Biochemist: The target is a MarR-family DNA-binding transcriptional regulator from Streptomyces: MASKSSGGRVDLPGFFADLVRCETRLYNALNDRLRERHGIVTSQFEFLSFLRDHPGSRVADLAAEFAIGIGATSKGIDRLEKQAWVIRRTNPSDRRSSLLDLTDDGLRLVVAAEATFTETLAELTAGALAGPAGLAAAQVLSELRSVLERHQIGLPTG

The starting design is a 64-residue minibinder: MYFEDVDDFFEFLREAAEEAGKSYDELKEEVLSLYSDEELDDMSDREFRHLYIKVIDDNGLPVR

Predicted structure:
Amino acid sequence: MASKSSGGRVDLPGFFADLVRCETRLYNALNDRLRERHGIVTSQFEFLSFLRDHPGSRVADLAAEFAIGIGATSKGIDRLEKQAWVIRRTNPSDRRSSLLDLTDDGLRLVVAAEATFTETLAELTAGALAGPAGLAAAQVLSELRSVLERHQIGLPTG
Amino acid sequence: MYFEDVDDFFEFLREAAEEAGKSYDELKEEVLSLYSDEELDDMSDREFRHLYIKVIDDNGLPVR
Repeated sequence: MASKSSGGRVDLPGFFADLVRCETRLYNALNDRLRERHGIVTSQFEFLSFLRDHPGSRVADLAAEFAIGIGATSKGIDRLEKQAWVIRRTNPSDRRSSLLDLTDDGLRLVVAAEATFTETLAELTAGALAGPAGLAAAQVLSELRSVLERHQIGLPTG
Repeated sequence: MYFEDVDDFFEFLREAAEEAGKSYDELKEEVLSLYSDEELDDMSDREFRHLYIKVIDDNGLPVR
């Protein structure tokens, strides 16, 4: 494809298409590498990484973080629990919700997988994210994410 | 664009194959080689979207 922005004006449909296609390809490449090296997929790494950073979270917290449905999130947690990487603890203050924590095995797994995740991203993005342009792009994406999340835009309805 | 469940996901694959004149069976076989029925039943819409694009790309179909 030719340039998506010329004359200093951003082509918004082109920008969106590029965002979607980049995310999809990076996600799938990470999925392949994580499966090969650690026996997990990208969504599992994301959940484990979130729980490392936010121990005692609830399923709803993950669902909101990743903008996915509560049911699908709960099923993903069930699989991590079956593998003994995550545990559910009863919440005495609200018996309908559980608190989620990593096991020791889950923590060791996410630490090892993070190295693979980071190395793979560095390999795939090095040319495009080099220098000031890469920093600016990261800042723009961070600001956009903040606005969308603050206004609860794009959450699933089911 | 939004996949409600595994049946919806396979319907989108079938439609993509028909539109491109490609074998739906080959796309379906790839999916089943990667994931069990249980795993597919547990997928989120986000996971289905990524799998759909992967299978479309792997089989040389245009992305819609």

How does it sit?

Structural biologist: Every structure and binding outcome here comes from computation, with nothing measured. The binder's fourth helix supplies much of the interface. Its R46 forms salt bridges with target E23 and E46, E47 hydrogen-bonds to target S43, H50 and I53 rest on target T24, and D57 pairs with target R25. Binder L34 and Y35 meet target R35, while E39 and D42 in the third helix face target R79. Each step modifies the template, meaning the best design so far.

Biochemist: How does E47→D stack up against the template?

Structural biologist: Roughly level in predicted binding, so the template stays. Aspartate keeps the charge of the glutamate that bonds to target S43, with one carbon less reach. The variant has no reliable pose, so I can't say whether that bond survives.

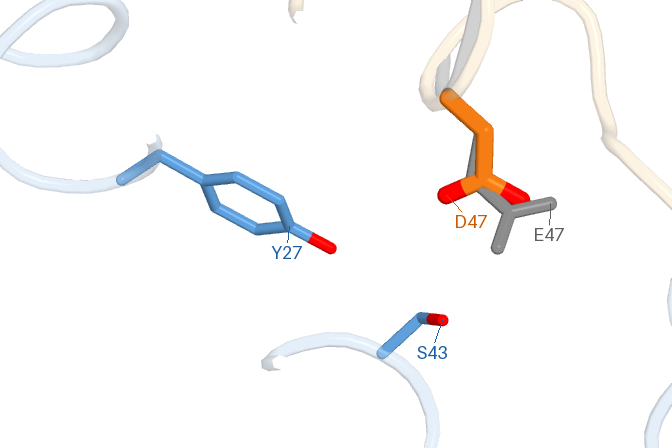
E47→D with target Y27 and S43, showing the old side chain in gray, the new in orange and target residues in blue. Dashes in these pictures mark polar contacts in a single prediction; some don't hold up in repeat predictions, and the text doesn't count them.

Biochemist: Where does E47→W land?

Structural biologist: Below the template, as modelled. Tryptophan replaces the carboxylate that bonds to target S43 with a large ring. Its placement is uncertain, but bulk may suit this polar contact poorly.

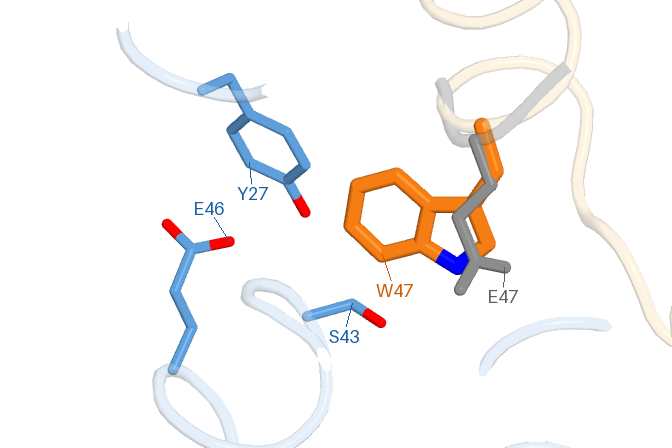
E47→W with target Y27, S43 and E46.

Biochemist: What happens to affinity with M43→V?

Structural biologist: Predicted affinity falls. Binder M43 lies in a loop with no consistent target contact, and the variant's pose is unsettled, so contacts don't explain the loss.

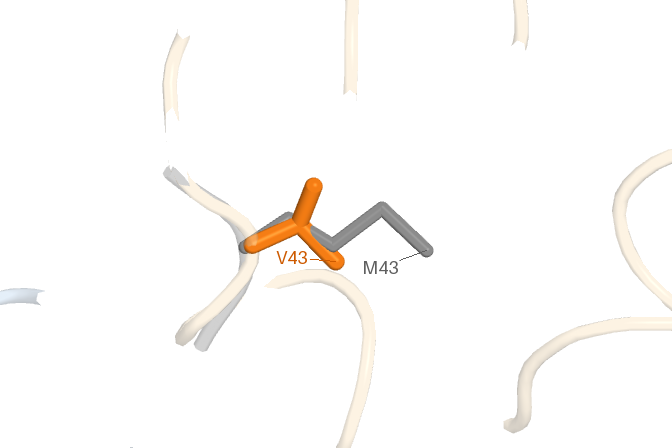
M43→V, with no target residue near enough to draw.

Biochemist: Would E47→Y improve our design?

Structural biologist: No, it's a predicted setback. Tyrosine's hydroxyl could in principle bond to target S43, but no dependable pose shows that. With aspartate tolerated and both aromatics behind, I infer a preference for a modestly sized acid.

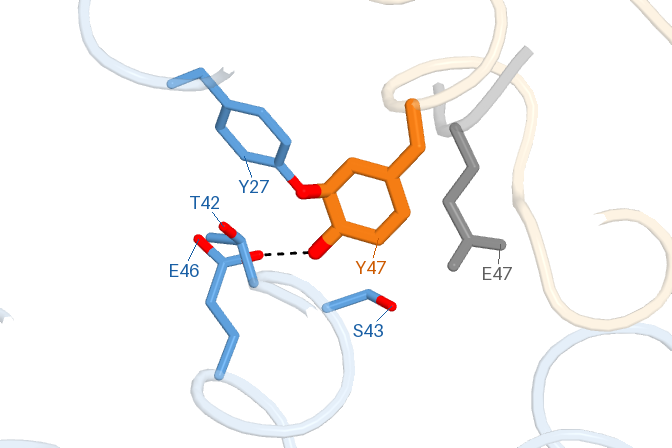
E47→Y with target Y27, T42, S43 and E46.

Biochemist: How does E38→D compare with the template?

Structural biologist: It comes out ahead in the prediction and becomes the template. In the third helix, E38 only grazes target R79 and K82. D38 makes a backbone-mediated hydrogen bond with R79, although binder E39 stops resting against that arginine. The shorter acid may settle better beside this basic patch.

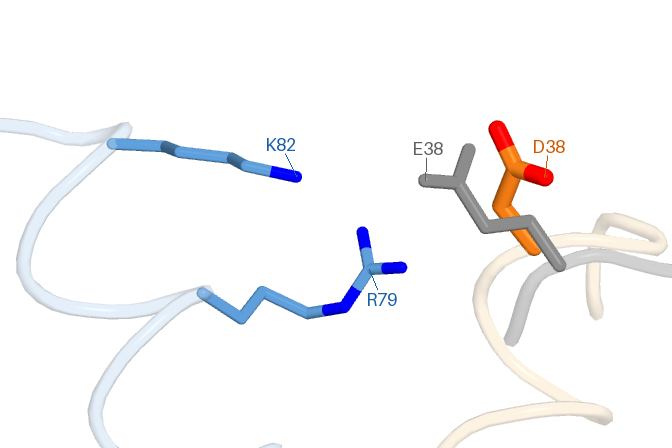
E38→D with target R79 and K82.

Biochemist: Where does S44→W land?

Structural biologist: Far below the template in computed binding. This loop serine brushes target I68 and A72. The variant can't be placed with confidence, but I suspect there is too little room for an indole.

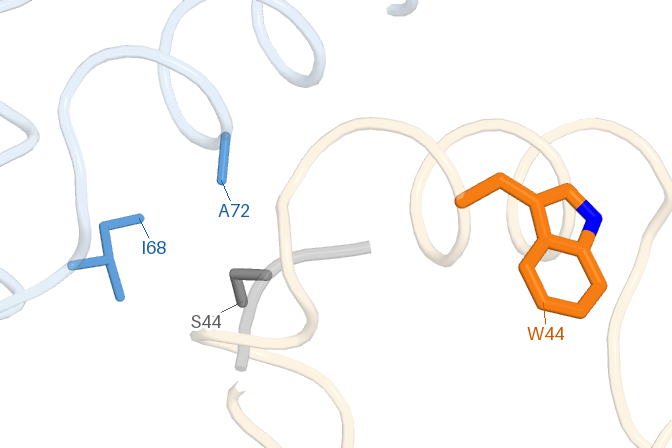
S44→W laid onto the earlier design's pose, with target I68 and A72.

Biochemist: What does L34→F/R46→L/K54→M do to affinity?

Structural biologist: It is predicted to fall sharply. In the template, L34 has a backbone hydrogen bond with target R35, R46 pairs with target E46 and leans on target Y27 and I68, and K54 pairs with target D32. The new pose is uncertain, but leucine and methionine cannot form those salt bridges. No single substitution can take the blame.

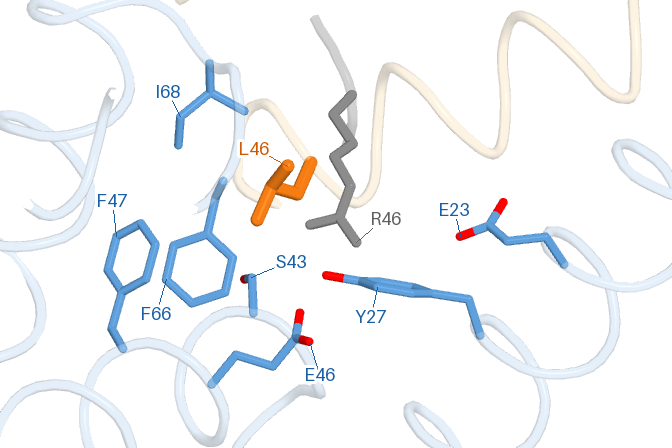
R46→L with target E23, Y27, S43, E46, F47, F66 and I68.

Biochemist: Would switching to K54→E be an improvement?

Structural biologist: No, a large predicted setback, with no trustworthy pose. Reversing this fourth-helix charge removes the salt bridge to target D32 and probably introduces repulsion.

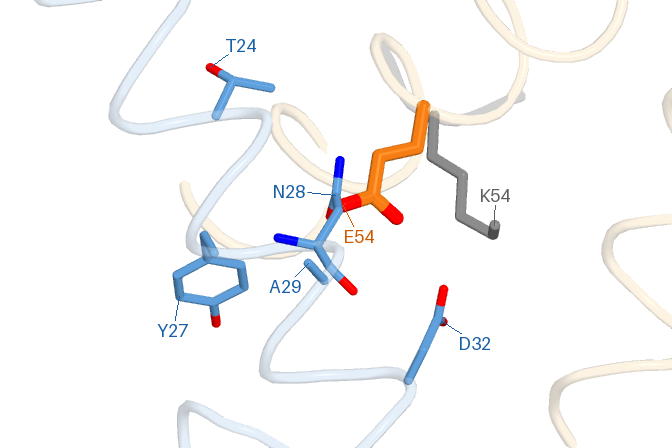
K54→E laid onto the earlier design's pose, with target T24, Y27, N28, A29 and D32.

Biochemist: How does D38→N/E39→Q/V63→I stack up?

Structural biologist: Far behind in predicted binding. Two binder acids beside target R79 become neutral amides, while V63, in the tail loop without a stable target contact, grows slightly. Losing charge near the arginine is a plausible cause, but the pose is unresolved and the three effects can't be separated.

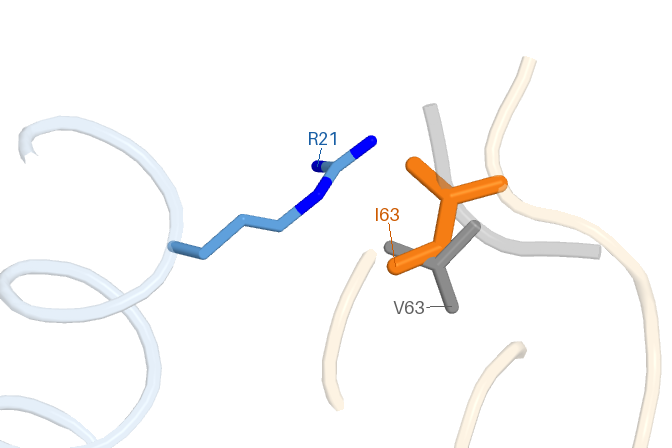
V63→I laid onto the earlier design's pose, with target R21.

Biochemist: Where does V63→W land?

Structural biologist: Far above the template, as modelled, so it is carried forward. Where valine has no lasting contact, tryptophan lies against target V20, R21, T24 and R25 and adds a backbone-mediated hydrogen bond with R21. Its broad ring probably covers a stretch of helix that valine cannot reach, and arginines offer good surfaces for aromatic packing.

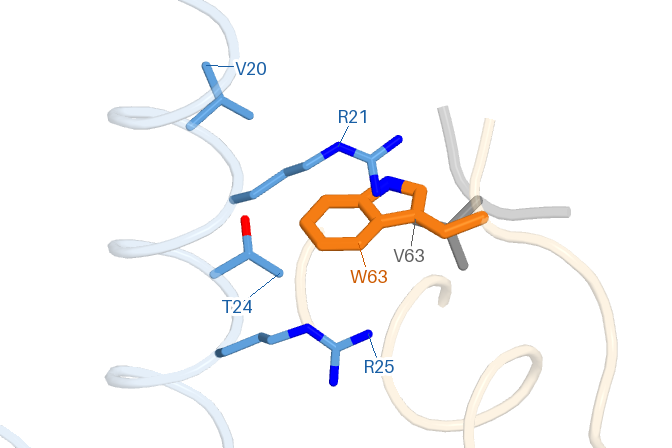
V63→W with target V20, R21, T24 and R25.

Biochemist: What happens to affinity with S44→M?

Structural biologist: Computed affinity drops steeply. The serine sits against target I68 in this template, and the methionine variant has no clear pose. A flexible chain and a rigid ring both fare badly here, which suggests that size is the problem.

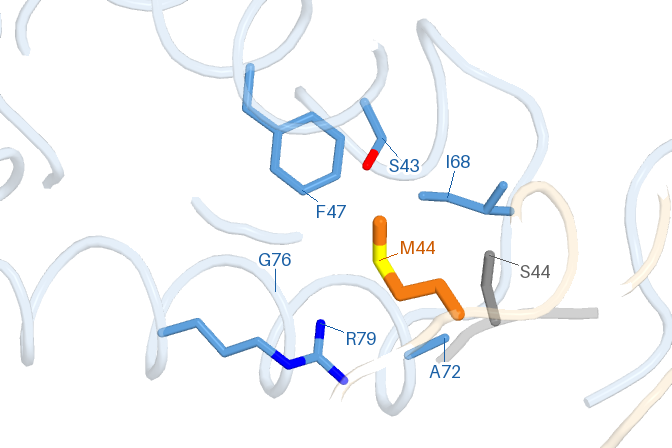
S44→M with target S43, F47, I68, A72, G76 and R79.

Biochemist: Would W63→H improve on the template?

Structural biologist: No, the prediction is a major setback. Histidine hydrogen-bonds to target R21 but loses tryptophan's packing across V20, R21, T24 and R25. A hydrogen bond apparently can't make up for that covered surface.

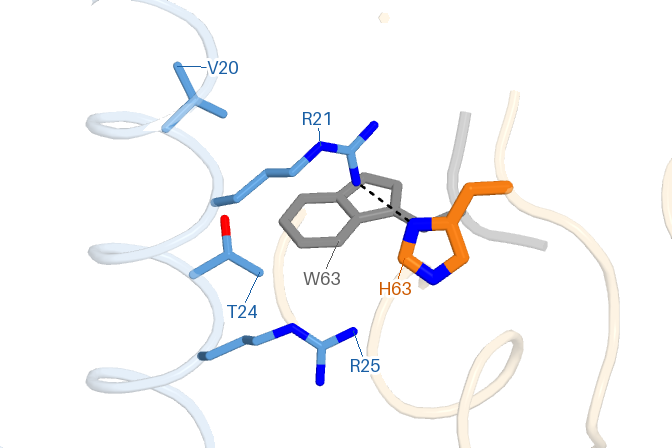
W63→H with target V20, R21, T24 and R25.

Biochemist: How does D42→Y/H50→Y/I53→Y compare?

Structural biologist: Far behind in modelled binding. Y42 gives up packing against target K75 but stays on R79, adding a backbone-mediated hydrogen bond. Y50 keeps histidine's contacts with target E23, T24, Y27 and N28, and Y53 still touches T24. Elsewhere, binder Y35 loses its hydrogen bond to target R35, and binder R46 comes off target Y27 and I68. The added bulk may collectively shift the interface.

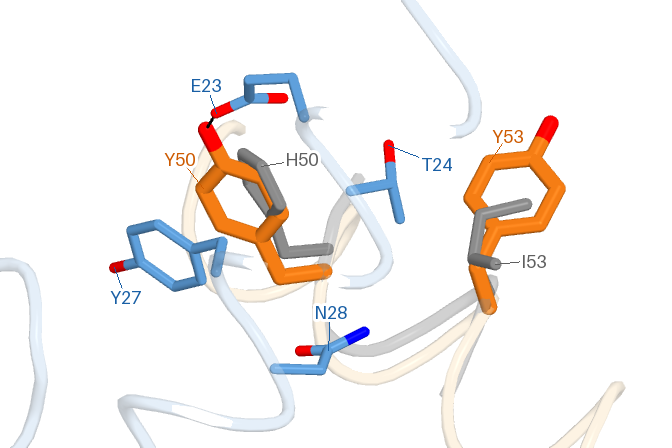
H50→Y/I53→Y with target E23, T24, Y27 and N28.

Biochemist: Where does Y2→K/D37→E/I53→H land?

Structural biologist: Above the template in the prediction, and all three substitutions are kept. Binder positions 2, in a loop, and 37, in the third helix, have no regular target contact before or after. H53 rests on target T24 as isoleucine does. Binder L34 gains packing against target R35, but D42 loses its packing with target R79, R46 with target Y27, and W63 loses its hydrogen bond with target R21. These contacts don't readily explain the gain.

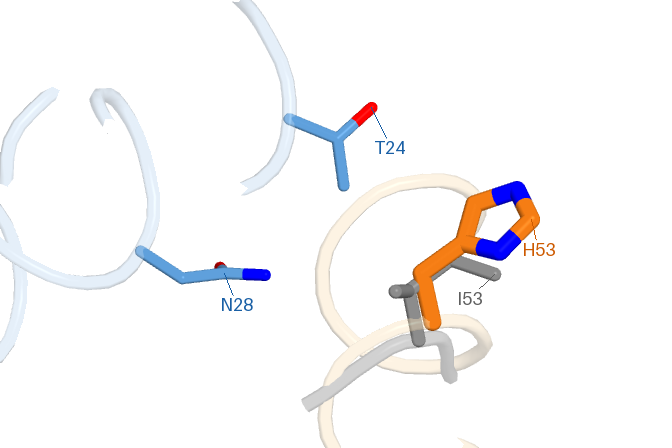
I53→H with target T24 and N28.

Biochemist: What does E39→K do to affinity?

Structural biologist: It is expected to fall a long way. Lysine lies against target R79 as glutamate does, but now two positive charges sit close together. That repulsion probably outweighs binder R46 regaining contact with target Y27.

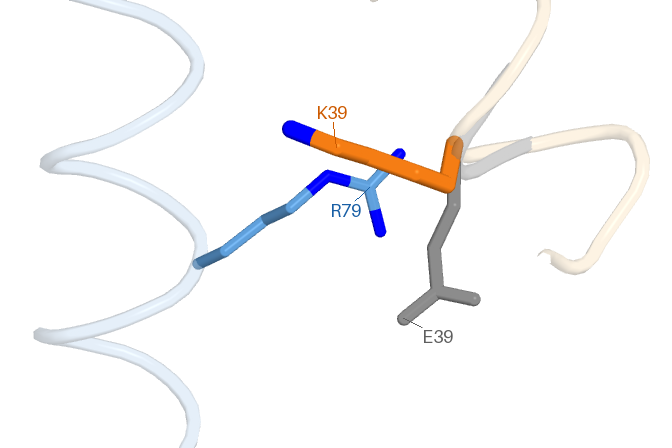
E39→K with target R79.

Biochemist: Would F10→Y/H53→V/W63→L be an improvement?

Structural biologist: No, a large computed setback. Position 10 in the binder's first helix has no persistent target contact either way, and V53 still meets target T24. L63, however, loses tryptophan's hold on target R21 and T24. Binder L34 and Y35 also lose packing against target R35 and V41, respectively, and K54's salt bridge to target D32 goes. The W63→H result makes position 63 a suspect, though this step doesn't isolate it.

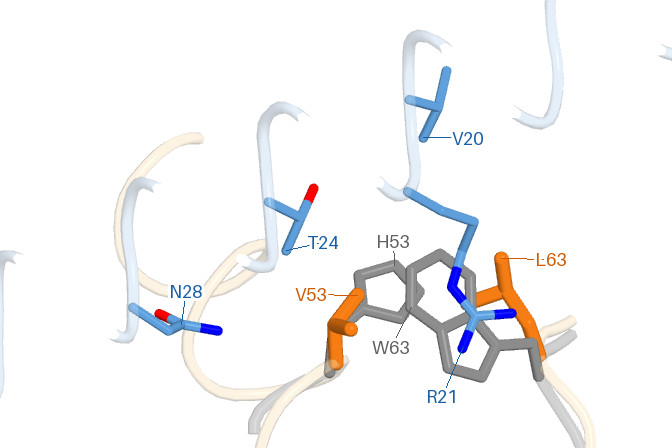
W63→L/H53→V with target V20, R21, T24 and N28.

Biochemist: Which design is best overall?

Structural biologist: The one carrying Y2→K/D37→E/E38→D/I53→H/V63→W. It is predicted to bind far better than the start, with a confidently modelled interface.

Its sequence is: MKFEDVDDFFEFLREAAEEAGKSYDELKEEVLSLYSEDELDDMSDREFRHLYHKVIDDNGLPWR

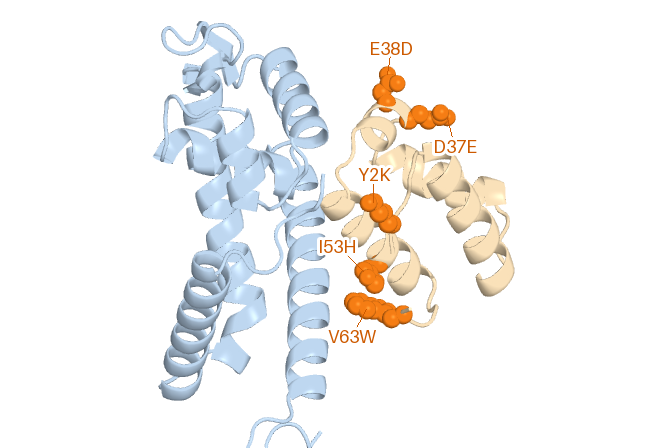
The final complex, with the target pale blue, the binder pale orange and side chains that differ from the start as orange spheres.

Biochemist: So what does this target want from a binder?

Structural biologist: The predictions favor tryptophan at binder position 63, lying over target R21 and T24. They also favor matching charges, with binder D38, E39 and D42 around target R79, and K54 opposite target D32. Binder R46, R49 and D57 add salt bridges to target E46, E23 and R25, respectively. Binder L34 and Y35 hold target R35, while H50 and H53 cover target T24, though no step isolates the worth of these contacts or those three bridges.

The predictions also favor keeping a small residue at binder position 44, an acid at 47 and methionine over valine at 43. They argue against a smaller side chain at 63, charge reversal at 39 or 54, bulk at 44 or 47, and tyrosines at 42, 50 and 53 together.